How can a small helical protein hold on to a surface where aromatic rings and small nonpolar groups lie among acidic and basic side chains? It must cover the greasy parts without stranding the charges. That is the problem posed by this site on methylated-DNA--[protein]-cysteine S-methyltransferase, a DNA repair protein from Listeria.

Target sequence: MIYDLVEEVGLYVAKTSRGVCYIGNNFDDLAAFSKKKFGGEEFRRSAEFERESADLKAYFNGKKVAFDWSFDLATSDFTARVFQVLRTIPYGQTATYSEIAEKMGNKKAVRAVGRAIGSNPVLIAIPCHRVIGKSGKLTGYRDGLALKEKLLHIENA

Starting minibinder sequence: SRREKREWLRFLKRVYRNELEYELERVRREAKRGGSSNVEEQLAQVRREIRERLRRARMRILASQ

In silico complex, binder last:
């Protein structure tokens, strides 16, 4: 697994030969992810992130970016389906956790959907920030509510 | 466990050493391109920043159960 810091936006991005596997704002959390998922072997910084860096910078400048990347997401089948549904939420729109569960074909799976969303390793490109509480409240975000608020603001500006 | 903490601390030290080496080489490379007049102070600043980040990260692990 290689990673780089996109300094202009304060985000770490990591990838394997299969694709992007992590985006987040904390190096120690990235290091923990590498240790837990890949044993920490070959965890090194690399500048080989030109496309990912350019896409993230464009996104933070208010551009609508598709994030048409390959991903390496070692998840359960249920979590993978949740992430597929998340990627159908258009830029600048939001959905509730219940709406995601309904799109999954199981309105009763809201808690399991919430757990899957909270486990998202690739922030922004898998747009879990577009899922909000029914009242419009922001109930959580892996790397902090301040980041979630910023992402929603960017998309509604 | 104590063994898991030691393995984690060893891993953490290795990854921060690699970060330091990368940043030092980046600063040197940019100084050669741009003719920076303050490269030694920039190198010293990178060392201080990485060492402080490692110190804080180690304290968090040692304070955890």
């Amino acid at each position: 697994m290689i990673y780089d810091l996109v300094e202009e936006v304060g985000l770490y991005v990591a990838k394997t030969s299969r694709g992007v596997c992590y985006i987040g704002n904390n190096f120690d959390d990235l290091a923990a992810f590498s240790k837990k998922k890949f044993g920490g072997e070959e965890f090194r910084r690399s500048a080989e992130f030109e496309r990912e860096s350019a896409d993230l910078k464009a996104y933070f400048n208010g551009k609508k970016v598709a994030f048409d990347w390959s991903f390496d997401l070692a998840t359960s089948d249920f979590t993978a389906r949740v992430f597929q549904v998340l990627r159908t939420i258009p830029y600048g729109q939001t959905a509730t956790y219940s709406e995601i569960a309904e799109k999954m074909g199981n309105k009763k799976a809201v808690r399991a959907v919430g757990r899957a969303i909270g486990s998202n390793p690739v922030l922004i490109a898998i747009p879990c920030h577009r899922v909000i509480g029914k009242s419009g409240k922001l109930t959580g975000y892996r790397d902090g509510l301040a980041l979630k608020e910023k992402l929603l603001h960017i998309e509604n500006a | 466990s104590r063994r898991e903490k030691r393995e984690w601390l060893r891993f953490l030290k290795r990854v921060y050493r690699n970060e330091l080496e990368y940043e030092l080489e980046r600063v040197r490379r940019e100084a050669k391109r741009g003719g920076s007049s303050n490269v030694e102070e920039q190198l010293a600043q990178v060392r201080r920043e990485i060492r402080e980040r490692l110190r804080r990260a180690r304290m968090r692990i040692l304070a955890s159960q």

All structures and binding effects here come from a computer model rather than from measurement. Each variant is compared with the reference, the best design so far, which is initially the starting minibinder. Substitutions are always in the binder.

## Variant 1: R14Y

Q: Could you say whether the binder is predicted to attach better after R14Y?

A: No, about as before, so the reference stands. Arg14, in the binder's first helix, hydrogen-bonds to the backbone of target Gly40. Tyrosine gives up that bond and only grazes target Phe43, suggesting that the bond contributes little.

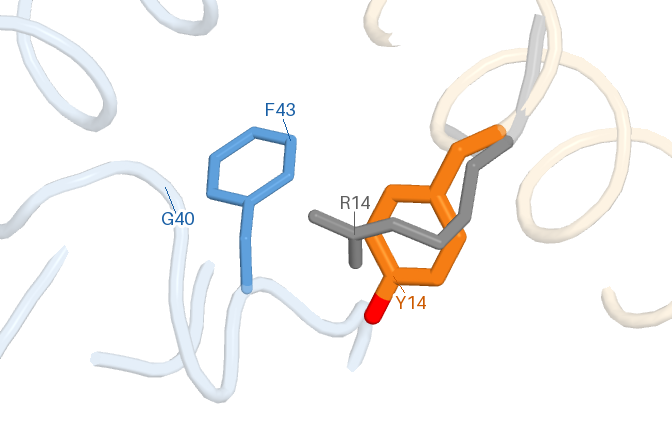
R14Y near target Gly40 and Phe43, with the old side chain gray, the new one orange and target residues blue. Dashes in these pictures mark polar contacts in a single prediction; the text counts only contacts that most of the models share.

## Variant 2: Y22L

Q: Does predicted binding rise after Y22L?

A: No, it falls steeply. Binder Tyr22, in the first helix, lies against Arg45 on a target strand. With leucine, the model cannot place the binder reliably. A flat ring probably suits arginine's planar charged group better than a branched aliphatic chain does.

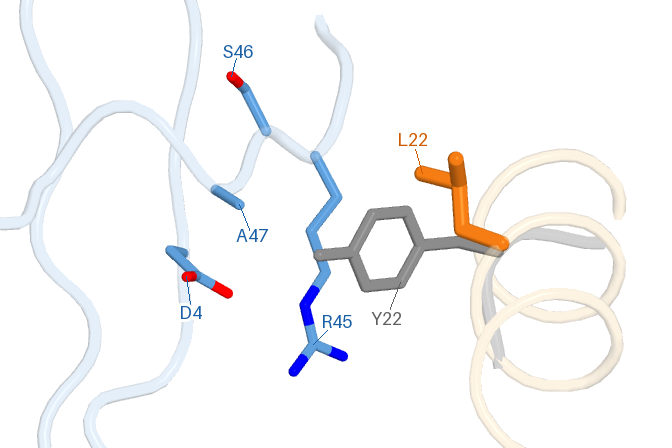
Y22L laid onto the earlier design's pose, with target Asp4, Arg45, Ser46 and Ala47.

## Variant 3: R53Y

Q: Would dropping R53Y from the panel mean missing a better binder?

A: No, drop it; predicted binding declines sharply. Arg53, in the binder's second helix, only brushes target Tyr12 and Phe27, yet tyrosine leaves the docking uncertain. Such light contacts do not explain so large a loss.

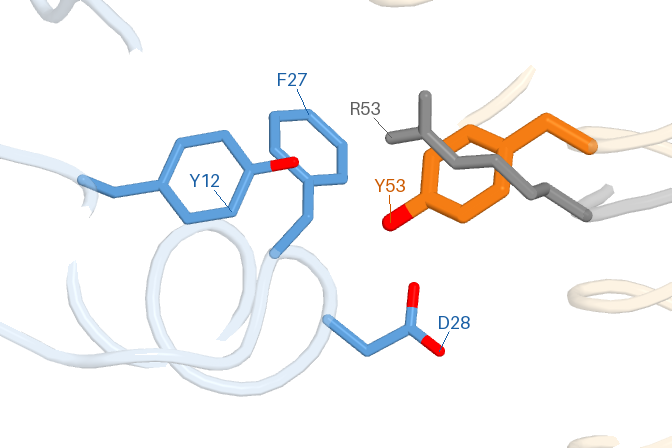
R53Y near target Tyr12, Phe27 and Asp28.

## Variant 4: A57R

Q: After A57R, is the binder expected to attach better?

A: No, far less well. Ala57, in the binder's second helix, just reaches target Asp28. Arginine offers a complementary charge, but no dependable arrangement emerges. There may be too little room for such a long side chain.

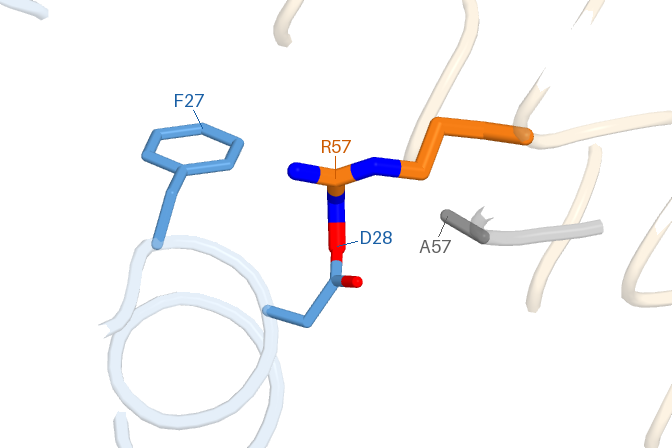
A57R near target Phe27 and Asp28.

## Variant 5: F11L

Q: Can you determine whether computed binding rises after F11L?

A: It does not; it falls a long way. Phe11, in the binder's first helix, covers target Ala31, Lys35 and Gly40, and with leucine the binder's placement becomes doubtful. In this design, a smaller nonpolar group apparently cannot replace the broad ring.

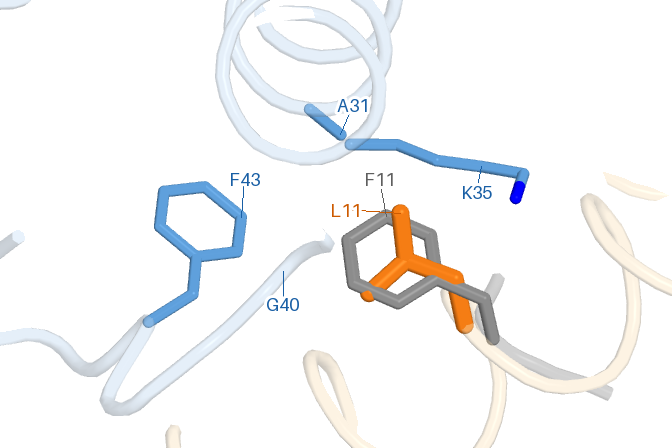
F11L with target Ala31, Lys35, Gly40 and Phe43.

## Variant 6: E19K

Q: If E19K is left out, is a better binder lost?

A: No, predicted binding is far weaker. Glu19, in the binder's first helix, hydrogen-bonds to target Tyr3, rests against Tyr3 and Phe27, and forms a salt bridge with Arg45. Lysine yields no trustworthy complex, plausibly because it turns attraction to Arg45 into repulsion.

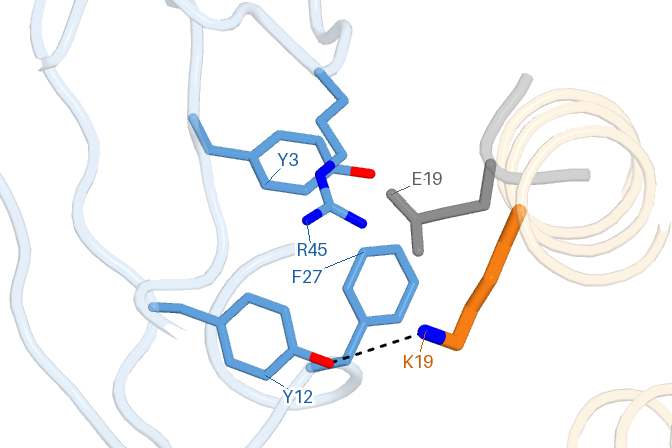
E19K with target Tyr3, Tyr12, Phe27 and Arg45.

## Variant 7: V15A

Q: Could you say whether V15A makes the modelled binder attach better?

A: Yes, it attaches better, and V15A joins the reference. Val15, in the binder's first helix, sits against target Phe27 and Phe43, and alanine keeps these contacts. The smaller, helix-favoring residue may nestle more comfortably against the rings. The gain comes even though binder Arg14 loses its bond to the target's Gly40 backbone.

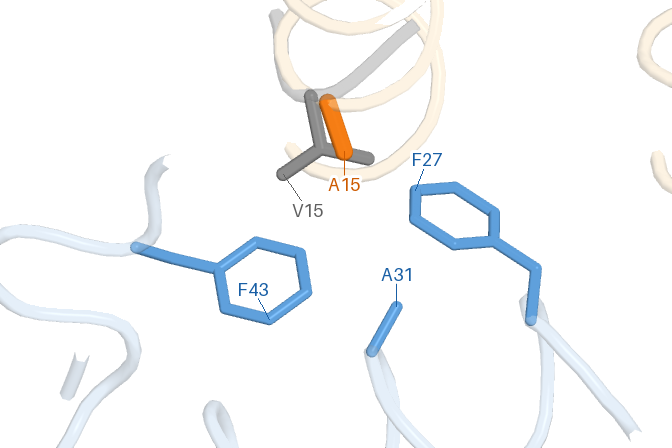
V15A with target Phe27, Ala31 and Phe43.

## Variant 8: F11T

Q: Does computed binding rise after F11T?

A: No, it falls sharply. Binder Phe11 now spans target Ala31, Lys35, Gly40 and Phe43. Threonine retains only Lys35, and the binder shifts position. The reference at this stage seems to rely on the ring to stay seated.

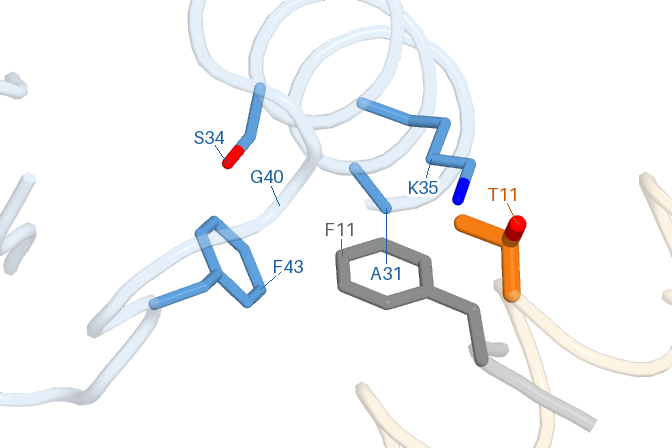
F11T with target Ala31, Ser34, Lys35, Gly40 and Phe43.

## Variant 9: L12W

Q: Would setting L12W aside mean missing a better binder?

A: No, predicted binding declines greatly. Leu12, in the binder's first helix, lightly touches target Asp28 and Ala31, while tryptophan presses against both. Binder Trp8 trades target Ala31 for Lys36, binder Ala15 loses target Phe27, and binder Glu19 no longer rests against target Tyr3. The bulky ring probably makes its own contacts by levering its neighbors away.

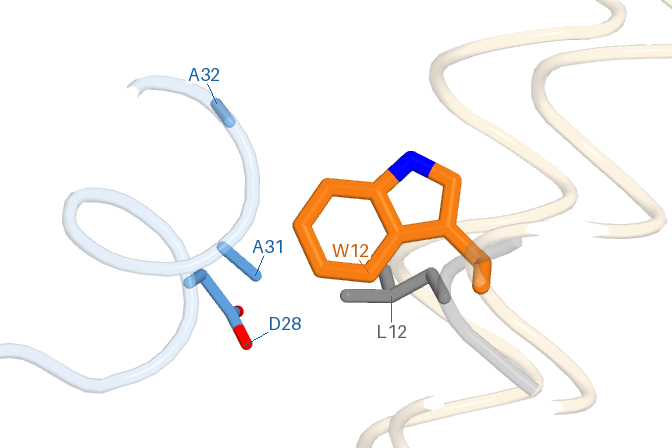
L12W with target Asp28, Ala31 and Ala32.

## Variant 10: N18Q

Q: Is the binder predicted to attach better after N18Q?

A: No, much as before, and the reference is unchanged. Asn18, in the binder's first helix, skims target Phe43. Glutamine extends the same amide group a little farther and also skims Arg44, apparently too lightly to matter.

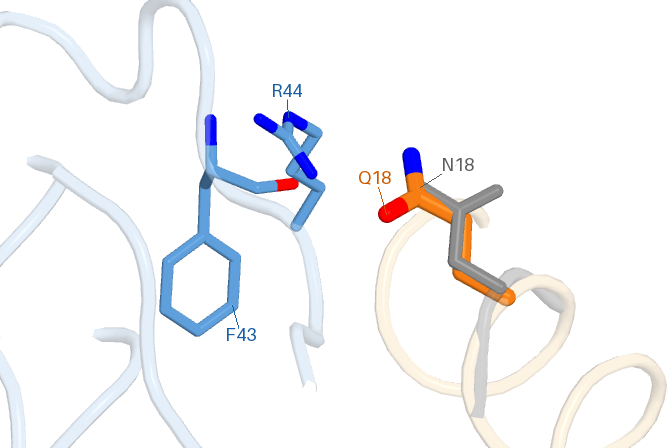
N18Q near target Phe43 and Arg44.

## Variant 11: A57S

Q: Can you determine whether modelled binding rises after A57S?

A: Yes, it rises, and A57S is carried forward with V15A. Where binder Ala57 only grazes target Asp28, serine hydrogen-bonds to it. A hydroxyl gives the carboxylate a partner with little added bulk, which likely explains why serine fares so differently from arginine.

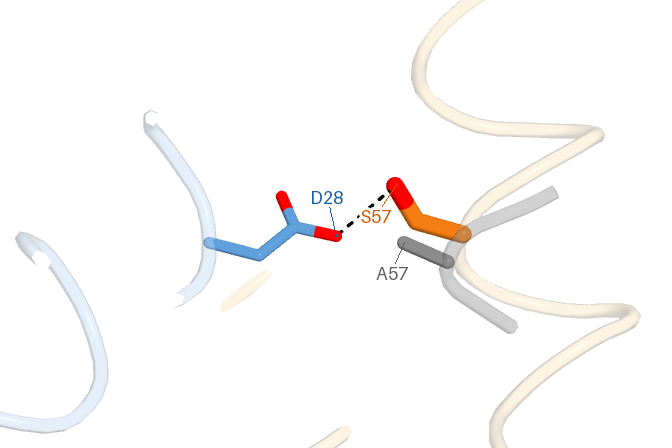
A57S with target Asp28.

## Variant 12: A15G

Q: If A15G is dropped, is a better binder missed?

A: No, drop it; expected binding is far weaker. Binder Ala15 fits against target Phe27 and Phe43, whereas glycine makes only faint contact with Tyr3 and Phe27, and the binder moves. Glycine removes the methyl group and tends to loosen helices. Of the residues tried here, alanine seems to be just large enough.

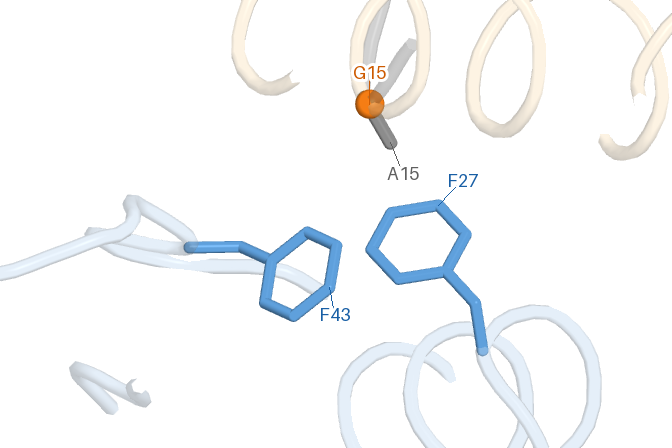
A15G with target Phe27 and Phe43.

## Variant 13: F11T

Q: With Ser57 in place, is the binder predicted to attach better after F11T?

A: No, less well, though the loss is milder than before. Replacing binder Phe11 again gives up target Ala31, Gly40 and Phe43, leaving Lys35. Binder Asn18 gains a hydrogen bond to the target's Phe43 backbone, which may partly compensate.

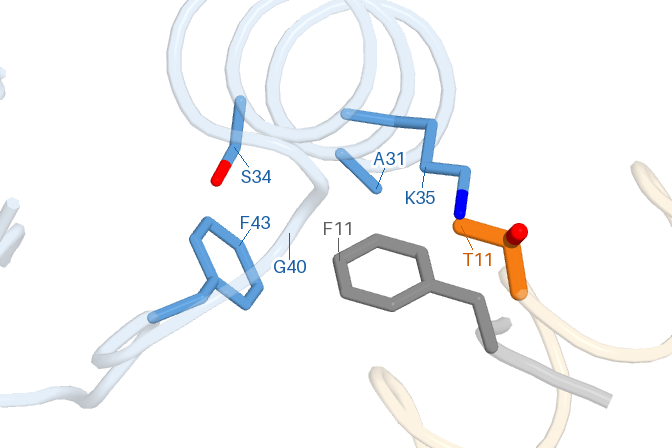
F11T with target Ala31, Ser34, Lys35, Gly40 and Phe43.

## Variant 14: R53I

Q: Does predicted binding rise after R53I?

A: No, it falls heavily. In the current reference, binder Arg53 hydrogen-bonds to target Tyr12, while isoleucine has no lasting contact with the target. Together with the tyrosine variant, this suggests that the position needs arginine's reach and flexible, polar character.

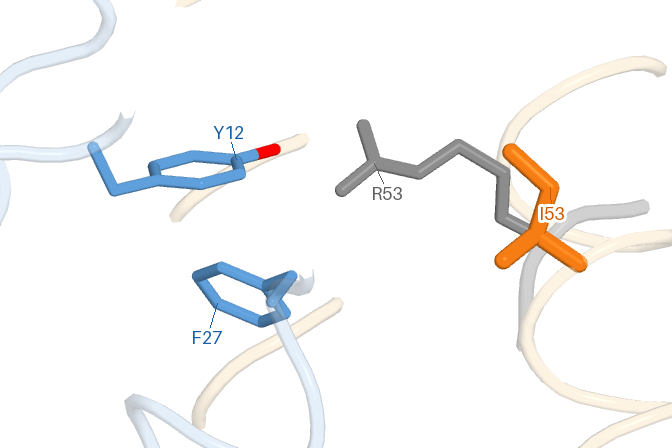
R53I near target Tyr12 and Phe27.

## Variant 15: E23R

Q: Would leaving E23R off the panel mean missing a better binder?

A: Yes, keep it; it is predicted to bind better, and it joins V15A + A57S in the reference. Glu23, in the binder's first helix, forms a salt bridge with target Arg45 but lies near the like-charged Glu7 on a target loop. Arginine only brushes Arg45. Meanwhile, binder Arg26 gains a salt bridge with target Glu7, although it also comes near Arg45, and binder Glu19 loses contact with target Phe27. The improved electrostatics around Glu7 probably outweigh these costs.

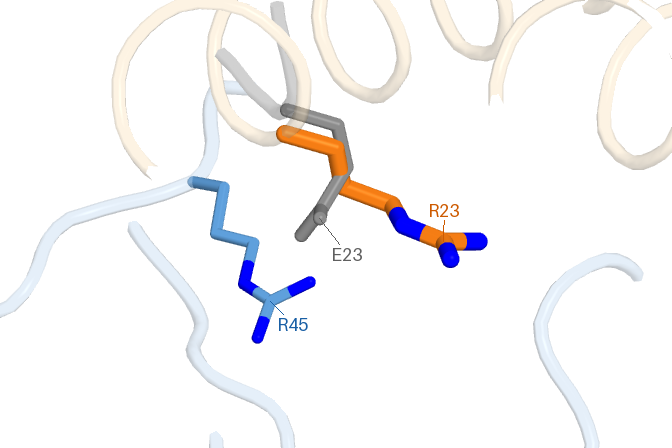
E23R near target Arg45.

## Variant 16: F11T

Q: Now that Arg23 is present, does F11T make the modelled binder attach better?

A: No, about as before, so Phe11 stays. Threonine once more keeps target Lys35 and loses Ala31, Gly40 and Phe43. The same local loss now costs next to nothing, perhaps because the rest of the interface holds the binder more securely. A substitution's effect depends on the design that receives it.

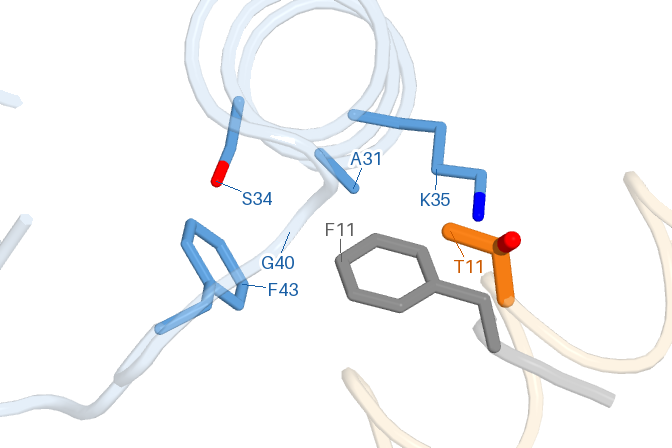
F11T with target Ala31, Ser34, Lys35, Gly40 and Phe43.

## Variant 17: S57R

Q: Can you determine whether computed binding rises after S57R?

A: It does not; it falls steeply. Binder Ser57 hydrogen-bonds to target Asp28, and arginine instead leans against that residue and forms a salt bridge. Binder Leu12 loses its contact with Asp28, while binder Trp8 picks up target Lys35. As with A57R, crowding is a plausible cause: a salt bridge need not repay the disturbance of fitting it in.

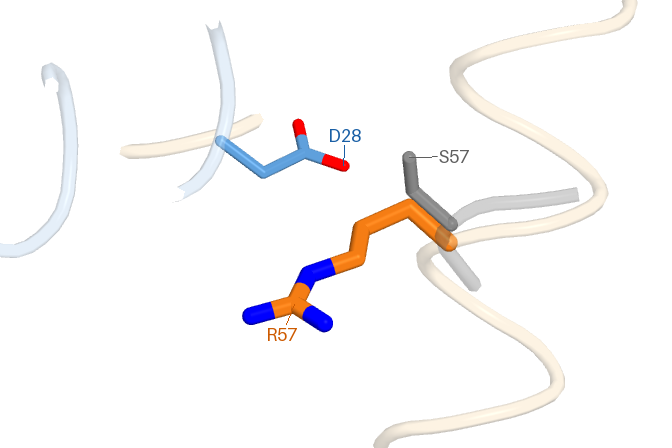
S57R with target Asp28.

## Variant 18: N18Q

Q: In this reference, would dropping N18Q mean missing a better binder?

A: No, it is predicted to bind about the same, and it is not carried forward. Binder Asn18 grazes target Phe43, whereas glutamine settles against Arg44, and binder Glu19 regains close contact with target Tyr3. These added contacts bring no clear benefit.

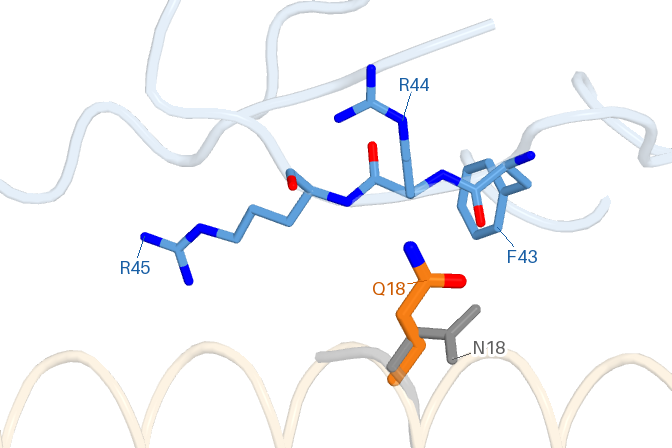
N18Q with target Phe43, Arg44 and Arg45.

## What this target asks of a binder

The best design carries V15A + E23R + A57S. It is predicted to bind far better than the start, and its interface is modelled with confidence.

Final sequence: SRREKREWLRFLKRAYRNELEYRLERVRREAKRGGSSNVEEQLAQVRREIRERLRRSRMRILASQ

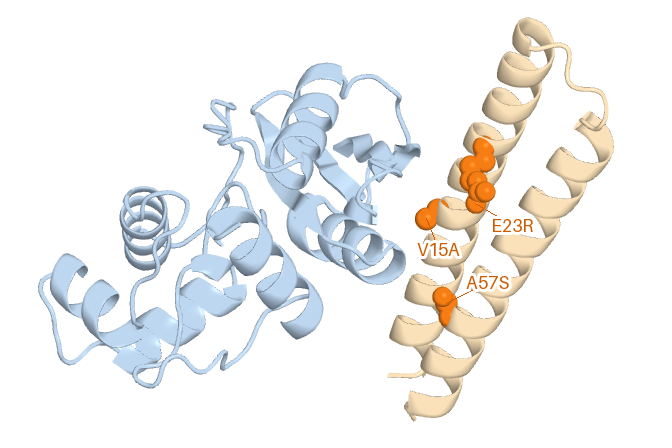
The final complex, with the target pale blue, the binder pale orange and the side chains changed by V15A + E23R + A57S as orange spheres.

Over the target's nonpolar patch, the predictions favor a close fit, with alanine at binder position 15 against target Phe27 and Phe43. Binder Trp8 and Phe11 cover the area around target Ala31, although the Phe11 ring matters less as the design improves.

Around target Asp28, they favor a small hydrogen-bond donor at binder position 57. Binder Tyr16 also hydrogen-bonds to Asp28 and binder Arg60 forms a salt bridge with it, though neither is varied here, and binder Leu12 lies alongside. Nearby, binder position 53 does best as arginine, reaching target Tyr12.

At target Arg45, the predictions favor an acid at binder position 19, which also bonds to target Tyr3, and an aromatic ring at 22. Toward target Glu7, they favor arginine over glutamate at binder position 23, with binder Arg26 supplying the salt bridge. The swaps tried at binder positions 14 and 18 make little difference.

The predictions argue against bulk at binder positions 12 and 57, glycine at 15, lysine at 19, leucine at 22, and tyrosine or isoleucine at 53. Overall, they favor side chains that suit their own partners while leaving neighboring contacts room to form.